Designing an antibody against cryptic polo box 1 of PLK4

The starting design is an antibody Fv modelled against the cryptic polo box 1 (CPB1) domain of the human serine/threonine-protein kinase PLK4. Its heavy chain lies across the domain's C-terminal helix and the neighbouring strands, while its light chain reaches over to the N-terminal helix. All structures and outcomes here are computed, not measured.

Target sequence: TLRSITSPLVAHRLKPIRQKTKKAVVSILDSEEVCVELVKEYASQEYVKEVLQISSDGNTITIYYPNGGRGFPLADRPPSPTDNISRYSFDNLPEKYWRKYQYASRFVQLVRSK

Starting design: VH: QVQLQESGPGLVKPSETLSLTCTVSGFFDFQPVWHWVRQAPGKGLEWLGVILIEDLTYYNTPFTSRLTISVDTSKNQFSLKLSSVTAADTAVYYCAREEERYFDHWGQGTLVTVSS VL: EIVLTQSPDFQSVTPKEKVTITCRASQSLGRYLHWYQQKPDQSPKLLIKHATTLESGIPSRFSGSGSGTDFTLTINSLEAEDAATYYCQQSQNPRGTFGQGTKLEIK

Computed backbone of the complex, before any changes:
């Protein structure tokens, strides 16, 4: 499969950065973890509805849905993880999260190349 | 169902700036990665550059001083500006979408001729 | 800088025969090598992604093999519609480099 031929991202020694797109925020944290926050707009305000937090070696993916799934107001950093999180290894990441992981991987590659 | 369409002037004078826009239509549920590629008449494909988000770009080495790629997410558009053009810049210009490191969709291409 | 060298530059082939096109990279690509087909006056079309994976809607007579630095595109029984120019493209680094192309014609 595509995953069996793809290596995990590596975010070691990259400076923190936070970039907003129309539907997401992608960032490298002070911890060298990589974060993808999915953003939805309600009543002219933006909320973070889903967070993927990826370890600096790319092998551990933590996923949570802020505020019980109701979303958390978009801020200058990701919402804190809740008690109800899901954690996966790179090799066992469910298909529905794979494209978001690959986007993060490409983001890290481009940041490193600058 | 994703569609890409290049637009811009087909004729540009030497020393001026070539400017093209790629308009994206159709449904996508996440931000793709965008590329520009060109092909001089009778020649092969030449990769120009990539943009993931505003200010996160990477350009082919010969073009680093002349090329600017930008994105306007509010209009679902991304653009190319190539300054100081010569006849060597005459080509069909393509925009392309990247998915998982390959180009899954291409625009139809637009011919730009550089002529005095 | 990664350089992709295709072989041959040109090939004229009898229908129904097997065609092999190679792409050699100056550095290891892992599996980040892709193949495109371009017919006259058309945009390129993806055939093979990640070295070996056939794109949806592409006939099964097309296949890809290889990893690292040596890659092959195979057309097992050439059809008239396969007359085109074929390009390999790497994505191991940000540059998106293409090979010089291989033109196939039908005898």
């Amino acid at each position: 499969t595509l995953r069996s031929i793809t290596s995990p991202l590596v975010a070691h020694r990259l400076k923190p950065i936070r970039q907003k797109t129309k539907k997401a925020v992608v960032s490298i944290l002070d911890s060298e973890e990589v974060c993808v926050e999915l953003v939805k707009e309600y009543a002219s305000q933006e909320y973070v509805k889903e967070v993927l937090q990826i370890s600096s070696d790319g092998n551990t993916i933590t996923i949570y849905y802020p505020n019980g799934g109701r979303g958390f107001p978009l801020a200058d950093r990701p919402p804190s993880p809740t008690d109800n999180i899901s954690r996966y290894s790179f090799d066992n990441l469910p298909e529905k999260y794979w494209r978001k992981y690959q986007y993060a991987s490409r983001f890290v590659q481009l940041v490193r190349s600058k | 169902q994703v569609q890409l369409q290049e637009s811009g002037p087909g004729l540009v004078k030497p020393s001026e700036t070539l400017s093209l826009t790629c308009t994206v239509s159709g449904f996508f549920d996440f931000q793709p990665v965008w590329h520009w590629v060109r092909q001089a008449p009778g020649k092969g494909l030449e990769w120009l550059g990539v943009i993931l988000i505003e200010d996160l770009t990477y350009y082919n080495t010969p073009f680093t001083s002349r090329l600017t790629i930008s994105v306007d997410t509010s209009k679902n558009q991304f653009s190319l500006k190539l300054s100081s053009v010569t006849a060597a810049d005459t080509a069909v210009y393509y925009c392309a979408r990247e998915e998982e490191r390959y180009f899954d969709h291409w625009g139809q291409g637009t011919l730009v001729t550089v002529s005095s | 800088e990664i350089v992709l060298t295709q072989s041959p530059d040109f090939q004229s082939v009898t229908p129904k025969e097997k065609v092999t096109i190679t792409c050699r990279a100056s550095q290891s690509l892992g599996r980040y090598l892709h193949w495109y087909q371009q017919k006259p006056d058309q945009s390129p079309k993806l055939l093979i992604k990640h070295a070996t994976t056939l794109e949806s809607g592409i006939p099964s007579r097309f296949s890809g093999s290889g990893s690292g630095t040596d890659f092959t595109l195979t057309i097992n029984s050439l059809e008239a519609e396969d007359a085109a120019t074929y390009y390999c493209q790497q994505s191991q680094n940000p540059r998106g480099t293409f090979g010089q192309g291989t033109k196939l014609e039908i005898k």

The prefixes H: and L: mark the antibody's heavy and light chains, and residues without a prefix belong to the target. Numbering is sequential along each chain, not by an antibody scheme.

In CDR-H1, H:Phe30 nestles among Val36, Leu38, Lys100 and Tyr103. In CDR-H2, H:Leu52 and H:Leu56 cover the hydrophobic Phe107 and Leu110. H:Asp29 and H:Glu99 form salt bridges with Arg99, as H:Glu98 does with Arg106. Each trial mutates the best design so far, called the parent, and is compared with it.

What's the verdict on H:E99D/H:R101Q/L:H50V? Unfavourable, with weaker predicted binding, so the parent stays. In CDR-H3, H:Asp99 keeps the salt bridge to Arg99, but H:Gln101 gives up the arginine's contact with Arg106 and only grazes Leu2 and Gln102. L:Val50 in CDR-L2 touches Ile5 as well as Leu2, while H:Asp29 loses its salt bridge. Removing a positive charge beside Arg106 looks attractive, but the lost contacts may cost more.

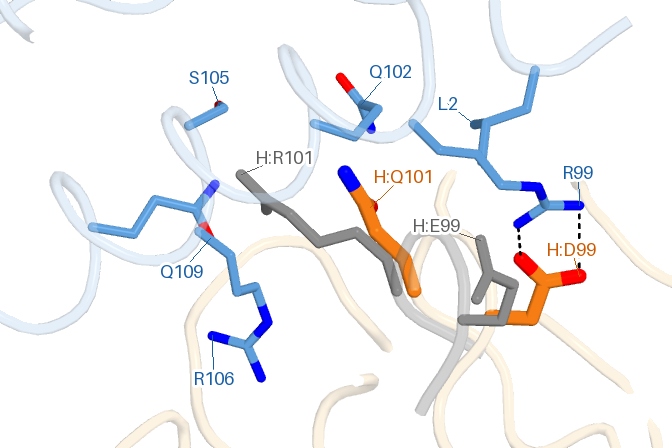
H:R101Q and H:E99D, with old side chains in gray, new ones in orange, and the target's Leu2, Arg99, Gln102 and Arg106 in blue. Each close-up shows one of several predicted models, with close polar atoms joined by dashes; the description keeps to bonds found in a majority of the models.

I need a binder at least as good as the parent. Does H:D29Y/H:L52K/L:H50L clear that bar? No, it is predicted to fall far short and is dropped. The variant cannot be placed reliably on the target, so its contacts are unknown. The mutations remove an acid paired with Arg99, put a charge where leucine met Tyr103, Phe107 and Leu110, and replace the histidine against Leu2. Burying a lysine is a plausible cost, though it is not tested alone.

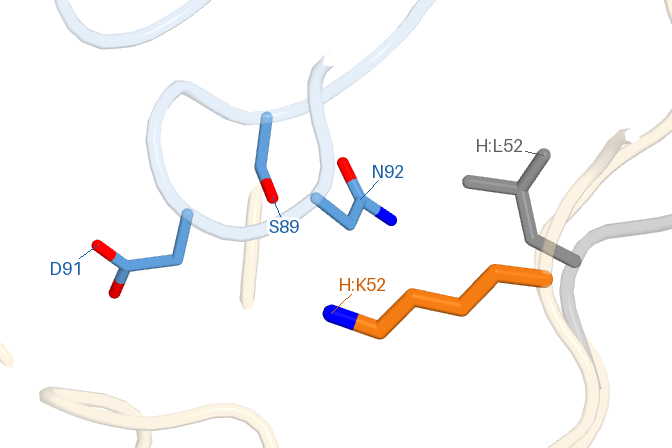
H:L52K, with the old binder laid onto the new pose, near the target's Ser89, Asp91 and Asn92.

Would H:Q31D make the antibody bind any differently from the parent? Yes, slightly more strongly in the prediction, and it is carried forward. The CDR-H1 glutamine rests against Thr21 and Tyr103. Aspartate instead hydrogen-bonds to Thr21 and to the backbone of Lys22 and Lys23. A short carboxylate is a good acceptor for backbone amides, which probably suits this lysine-bearing loop. The framework residue H:Asn76 also gains a hydrogen bond to Lys22.

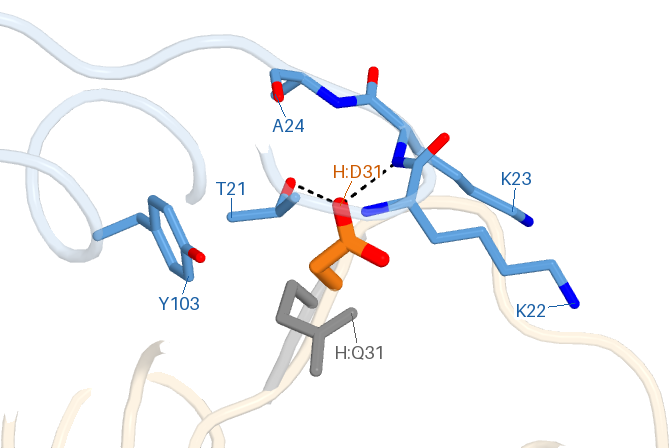
H:Q31D beside the target's Thr21, Lys22, Lys23 and Tyr103.

What's the verdict on L:N93Y? Unfavourable: modelled binding weakens, and asparagine stays. This CDR-L3 residue makes a backbone hydrogen bond to Arg106 in the parent, whereas tyrosine merely brushes Arg106 and Gln109. H:Leu52 also loses touch with Arg106, suggesting that the bulky ring shifts the fit without finding a useful surface of its own.

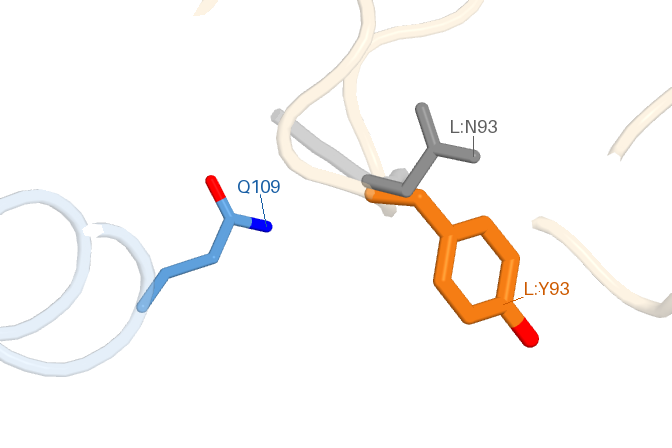
L:N93Y beside the target's Gln109.

Is H:D31E at least as good as the parent? Yes, it is predicted to be about equal, though with no gain the parent stays. Glutamate still touches Thr21 and bonds to the Lys22 backbone, but drops the hydrogen bonds to Thr21 and Lys23. New contacts elsewhere, such as H:Phe30 with Ala24, may compensate. The loop seems to accept either acid.

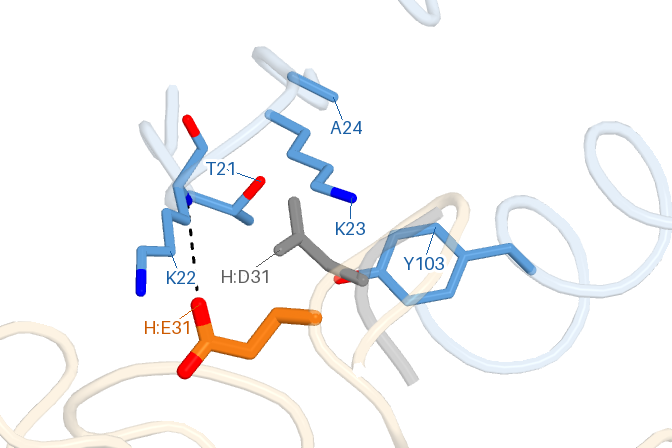
H:D31E beside the target's Thr21, Lys22, Lys23 and Ala24.

Would H:F28S/H:L52I change binding? Yes, it is expected to be weaker, and the pair is set aside. H:Ser28 in CDR-H1 keeps the backbone hydrogen bond to Lys23 but lacks the ring's packing against it. H:Ile52 has the same neighbours as leucine and adds a backbone hydrogen bond to Tyr103. Nearby, H:Asp31 loses its hold on Thr21, so a disturbed CDR-H1 may explain the result.

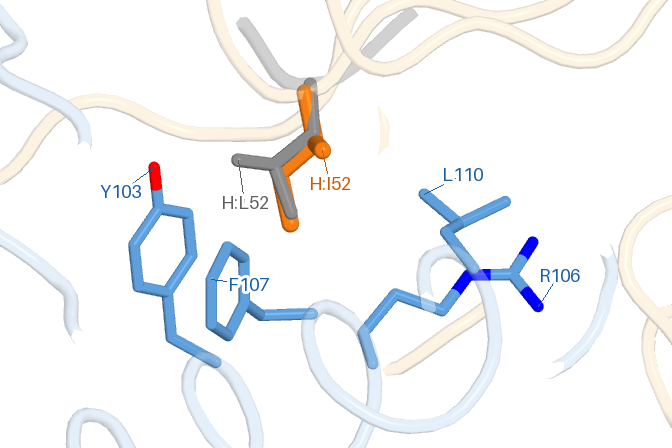
H:L52I among the target's Tyr103, Arg106, Phe107 and Leu110.

What's the verdict on H:E99D/H:R101T? Very unfavourable, with far weaker predicted binding, so neither mutation is kept. H:Asp99 preserves the salt bridge but no longer lies along Arg99. H:Arg101 touches Arg106 and hydrogen-bonds to Ser105, while threonine makes no lasting contact. Both variants that shorten these CDR-H3 side chains fare worse, which suggests that reach matters at one or both positions.

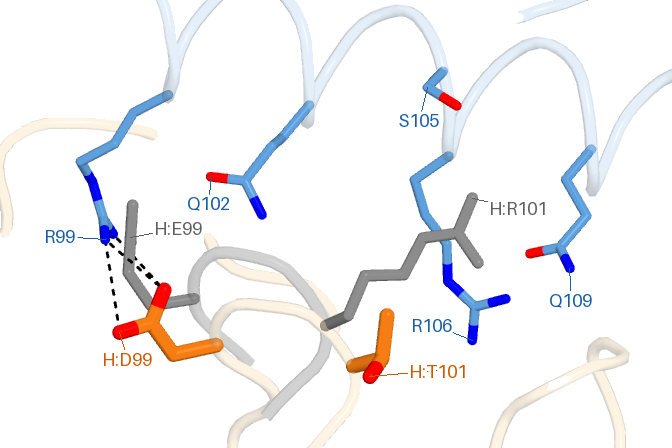
H:R101T and H:E99D near the target's Arg99, Ser105 and Arg106.

With the parent as the bar, does H:E98D/L:R31L/L:P94D clear it? No, its computed binding falls far short, and the parent stays. H:Asp98 in CDR-H3 still pairs with Arg106 but loses glutamate's packing there. L:Leu31 in CDR-L1 adds Leu2 to the existing Ile5 contact. L:Asp94 in CDR-L3 trades proline's contact with Gln109 for a salt bridge to Arg106. These contacts do not readily explain so large a drop, although a charge against Leu110 may be costly.

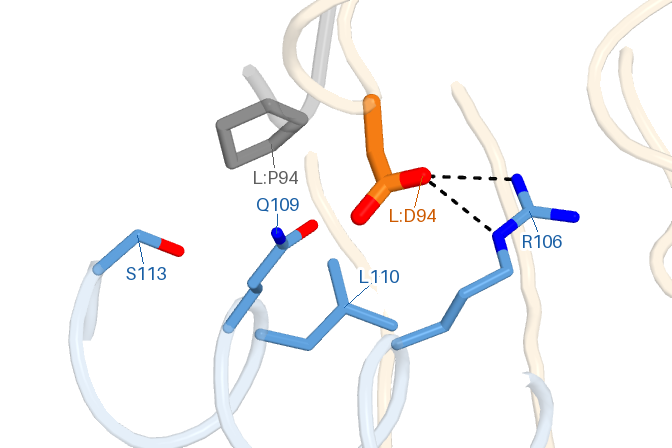
L:P94D near the target's Arg106, Gln109 and Leu110.

Would H:V33I/H:L52I/H:I53A bind any differently from the parent? Yes, more strongly by prediction, and it becomes the new parent. H:Ile33 in CDR-H1 reaches Arg106 as well as Tyr103, and H:Ile52 again adds a backbone hydrogen bond to Tyr103. H:Ala53 keeps Gln19 but lets go of Thr21 and Phe107. Its smaller size may let CDR-H2 approach the target strand, since H:Glu54 and H:Asp55 gain backbone hydrogen bonds to Lys20 and Gln19, respectively. The credit belongs to the set, especially as H:L52I also appears in a poorer variant.

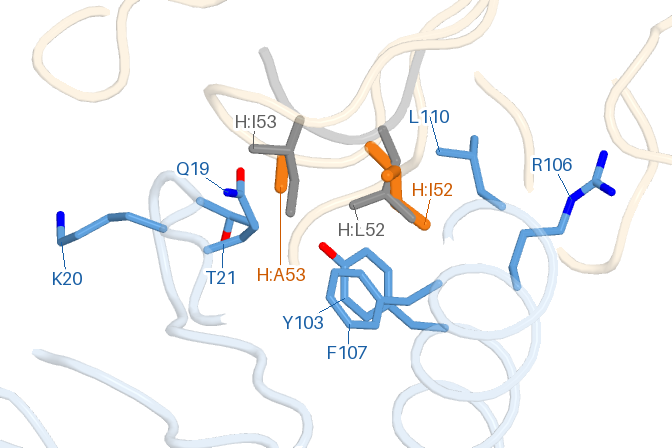
H:L52I and H:I53A near the target's Gln19, Lys20, Tyr103 and Phe107.

What's the verdict on H:D31P/H:D55S/L:P94I? Mildly favourable: predicted binding improves slightly, and all three are kept. H:Pro31 exchanges aspartate's hydrogen bonds for close contact with Thr21, Ala24 and Tyr103. In CDR-H2, H:Ser55 bonds to Gln19 through its side chain, where aspartate used its backbone. At L:94, contact moves from Gln109 to Leu110, a natural partner for isoleucine. Gains at one site could be masking a loss at another.

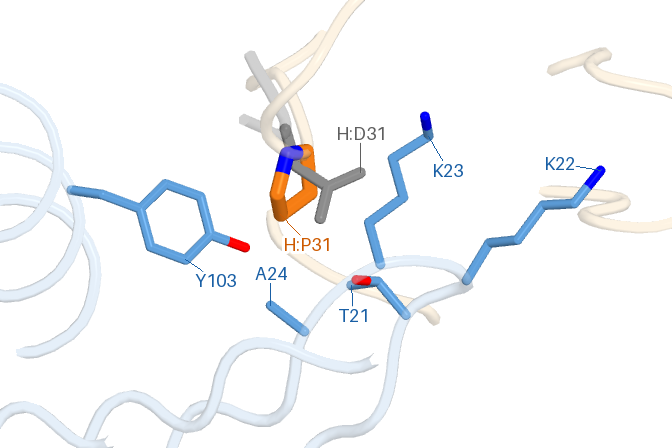
H:D31P beside the target's Thr21, Ala24 and Tyr103.

I need to do at least as well as the parent. Does H:F28S/H:Y58L/L:N93S manage that? Yes, it roughly matches it in the prediction, but is not carried forward. H:Ser28 retains the backbone bond to Lys23, and H:Leu58 in CDR-H2 covers Leu110 and Ser113 as tyrosine does. L:Ser93 loses the backbone bond to Arg106, perhaps offset by L:Ile94 now meeting that residue. H:F28S is therefore tolerable in this company.

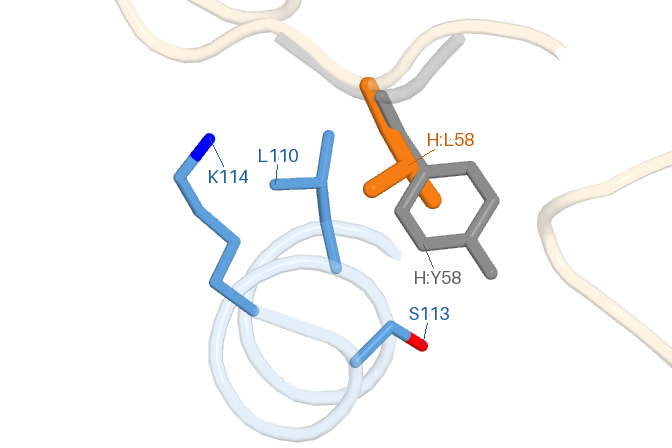
H:Y58L near the target's Leu110, Ser113 and Lys114.

Would H:F30W make any difference to binding? Yes, it is modelled as slightly stronger, and tryptophan is kept. The new ring sits among the same Val36, Leu38, Lys100 and Tyr103 as the old one. No new partner explains the gain, but the larger indole may fill this mostly hydrophobic pocket more fully.

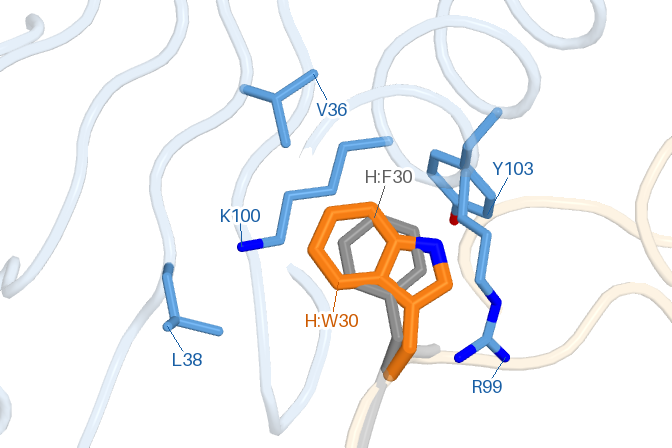
H:F30W among the target's Val36, Leu38, Lys100 and Tyr103.

What's the verdict on H:P31D/L:Y32F? Favourable by a slight predicted margin, and both are adopted. H:Asp31 restores the hydrogen bonds to Thr21 and the Lys22 and Lys23 backbone, which proline's side chain cannot make. In CDR-L1, losing the tyrosine hydroxyl removes a hydrogen bond to Gln102, but L:Phe32 now meets Leu2 and Ile5 as well as Thr6. Either the polar or the hydrophobic gain could be responsible.

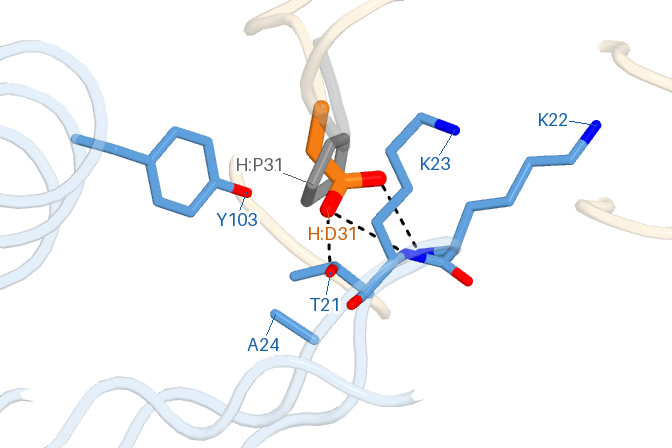
H:P31D beside the target's Thr21, Lys22, Lys23 and Tyr103.

Does H:E100L meet the standard set by the parent? Yes, its predicted binding is about the same, so glutamate stays. Both CDR-H3 side chains touch Leu2, and leucine also reaches Gln102. Meanwhile L:Phe32 and L:His50 lose contact with Leu2, so the changes may cancel. The negative charge here appears dispensable.

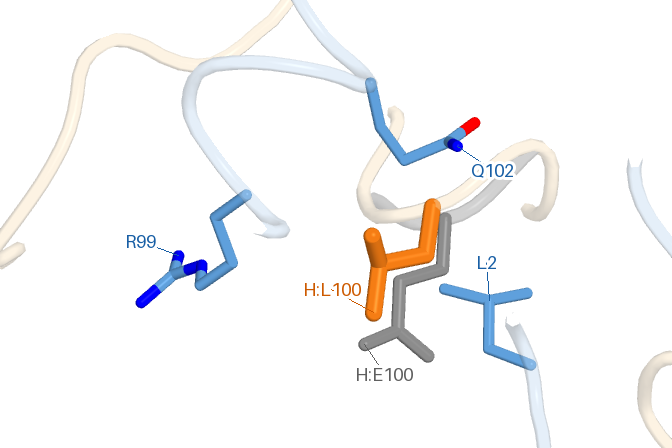
H:E100L near the target's Leu2, Arg99 and Gln102.

The best design overall carries H:F30W/H:Q31D/H:V33I/H:L52I/H:I53A/H:D55S/L:Y32F/L:P94I. It is predicted to bind far better than the starting design, with a confidently modelled interface.

Final design: VH: QVQLQESGPGLVKPSETLSLTCTVSGFFDWDPIWHWVRQAPGKGLEWLGVIIAESLTYYNTPFTSRLTISVDTSKNQFSLKLSSVTAADTAVYYCAREEERYFDHWGQGTLVTVSS VL: EIVLTQSPDFQSVTPKEKVTITCRASQSLGRFLHWYQQKPDQSPKLLIKHATTLESGIPSRFSGSGSGTDFTLTINSLEAEDAATYYCQQSQNIRGTFGQGTKLEIK

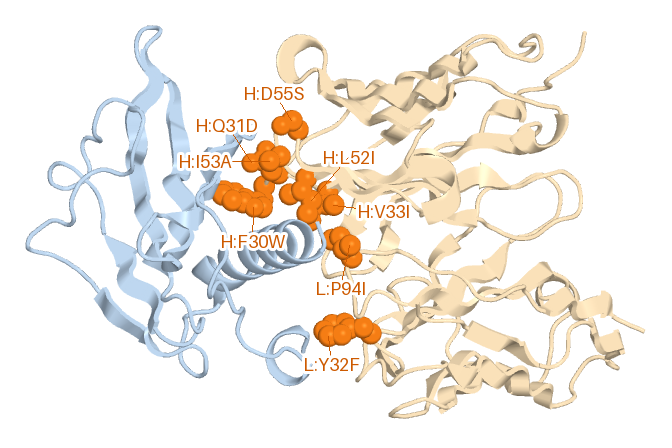
The whole final complex, with the target in pale blue, the binder in pale orange and side chains that differ from the start as orange spheres.

Against this target, the predictions favour a large aromatic at H:30 for the pocket by Val36 and Leu38, and an acid at H:31 for the loop from Thr21 to Lys23. Single mutations support both choices, though proline also serves at H:31 in combination. The C-terminal helix is best covered by hydrophobic side chains at H:33, H:52, H:56, H:58 and L:94. A small H:53 and a serine at H:55 suit the strand around Gln19, and phenylalanine at L:32 suits the N-terminal helix, although each is tested only alongside other mutations.

Around this core, the predictions favour keeping H:Asp29, H:Glu98 and H:Glu99 against Arg99 and Arg106, and keeping H:Arg101 despite its like charge. They argue against tyrosine at L:93, and against combinations that shorten H:98, H:99 or H:101 or bring a charge to the hydrophobic surface at H:52 or L:94.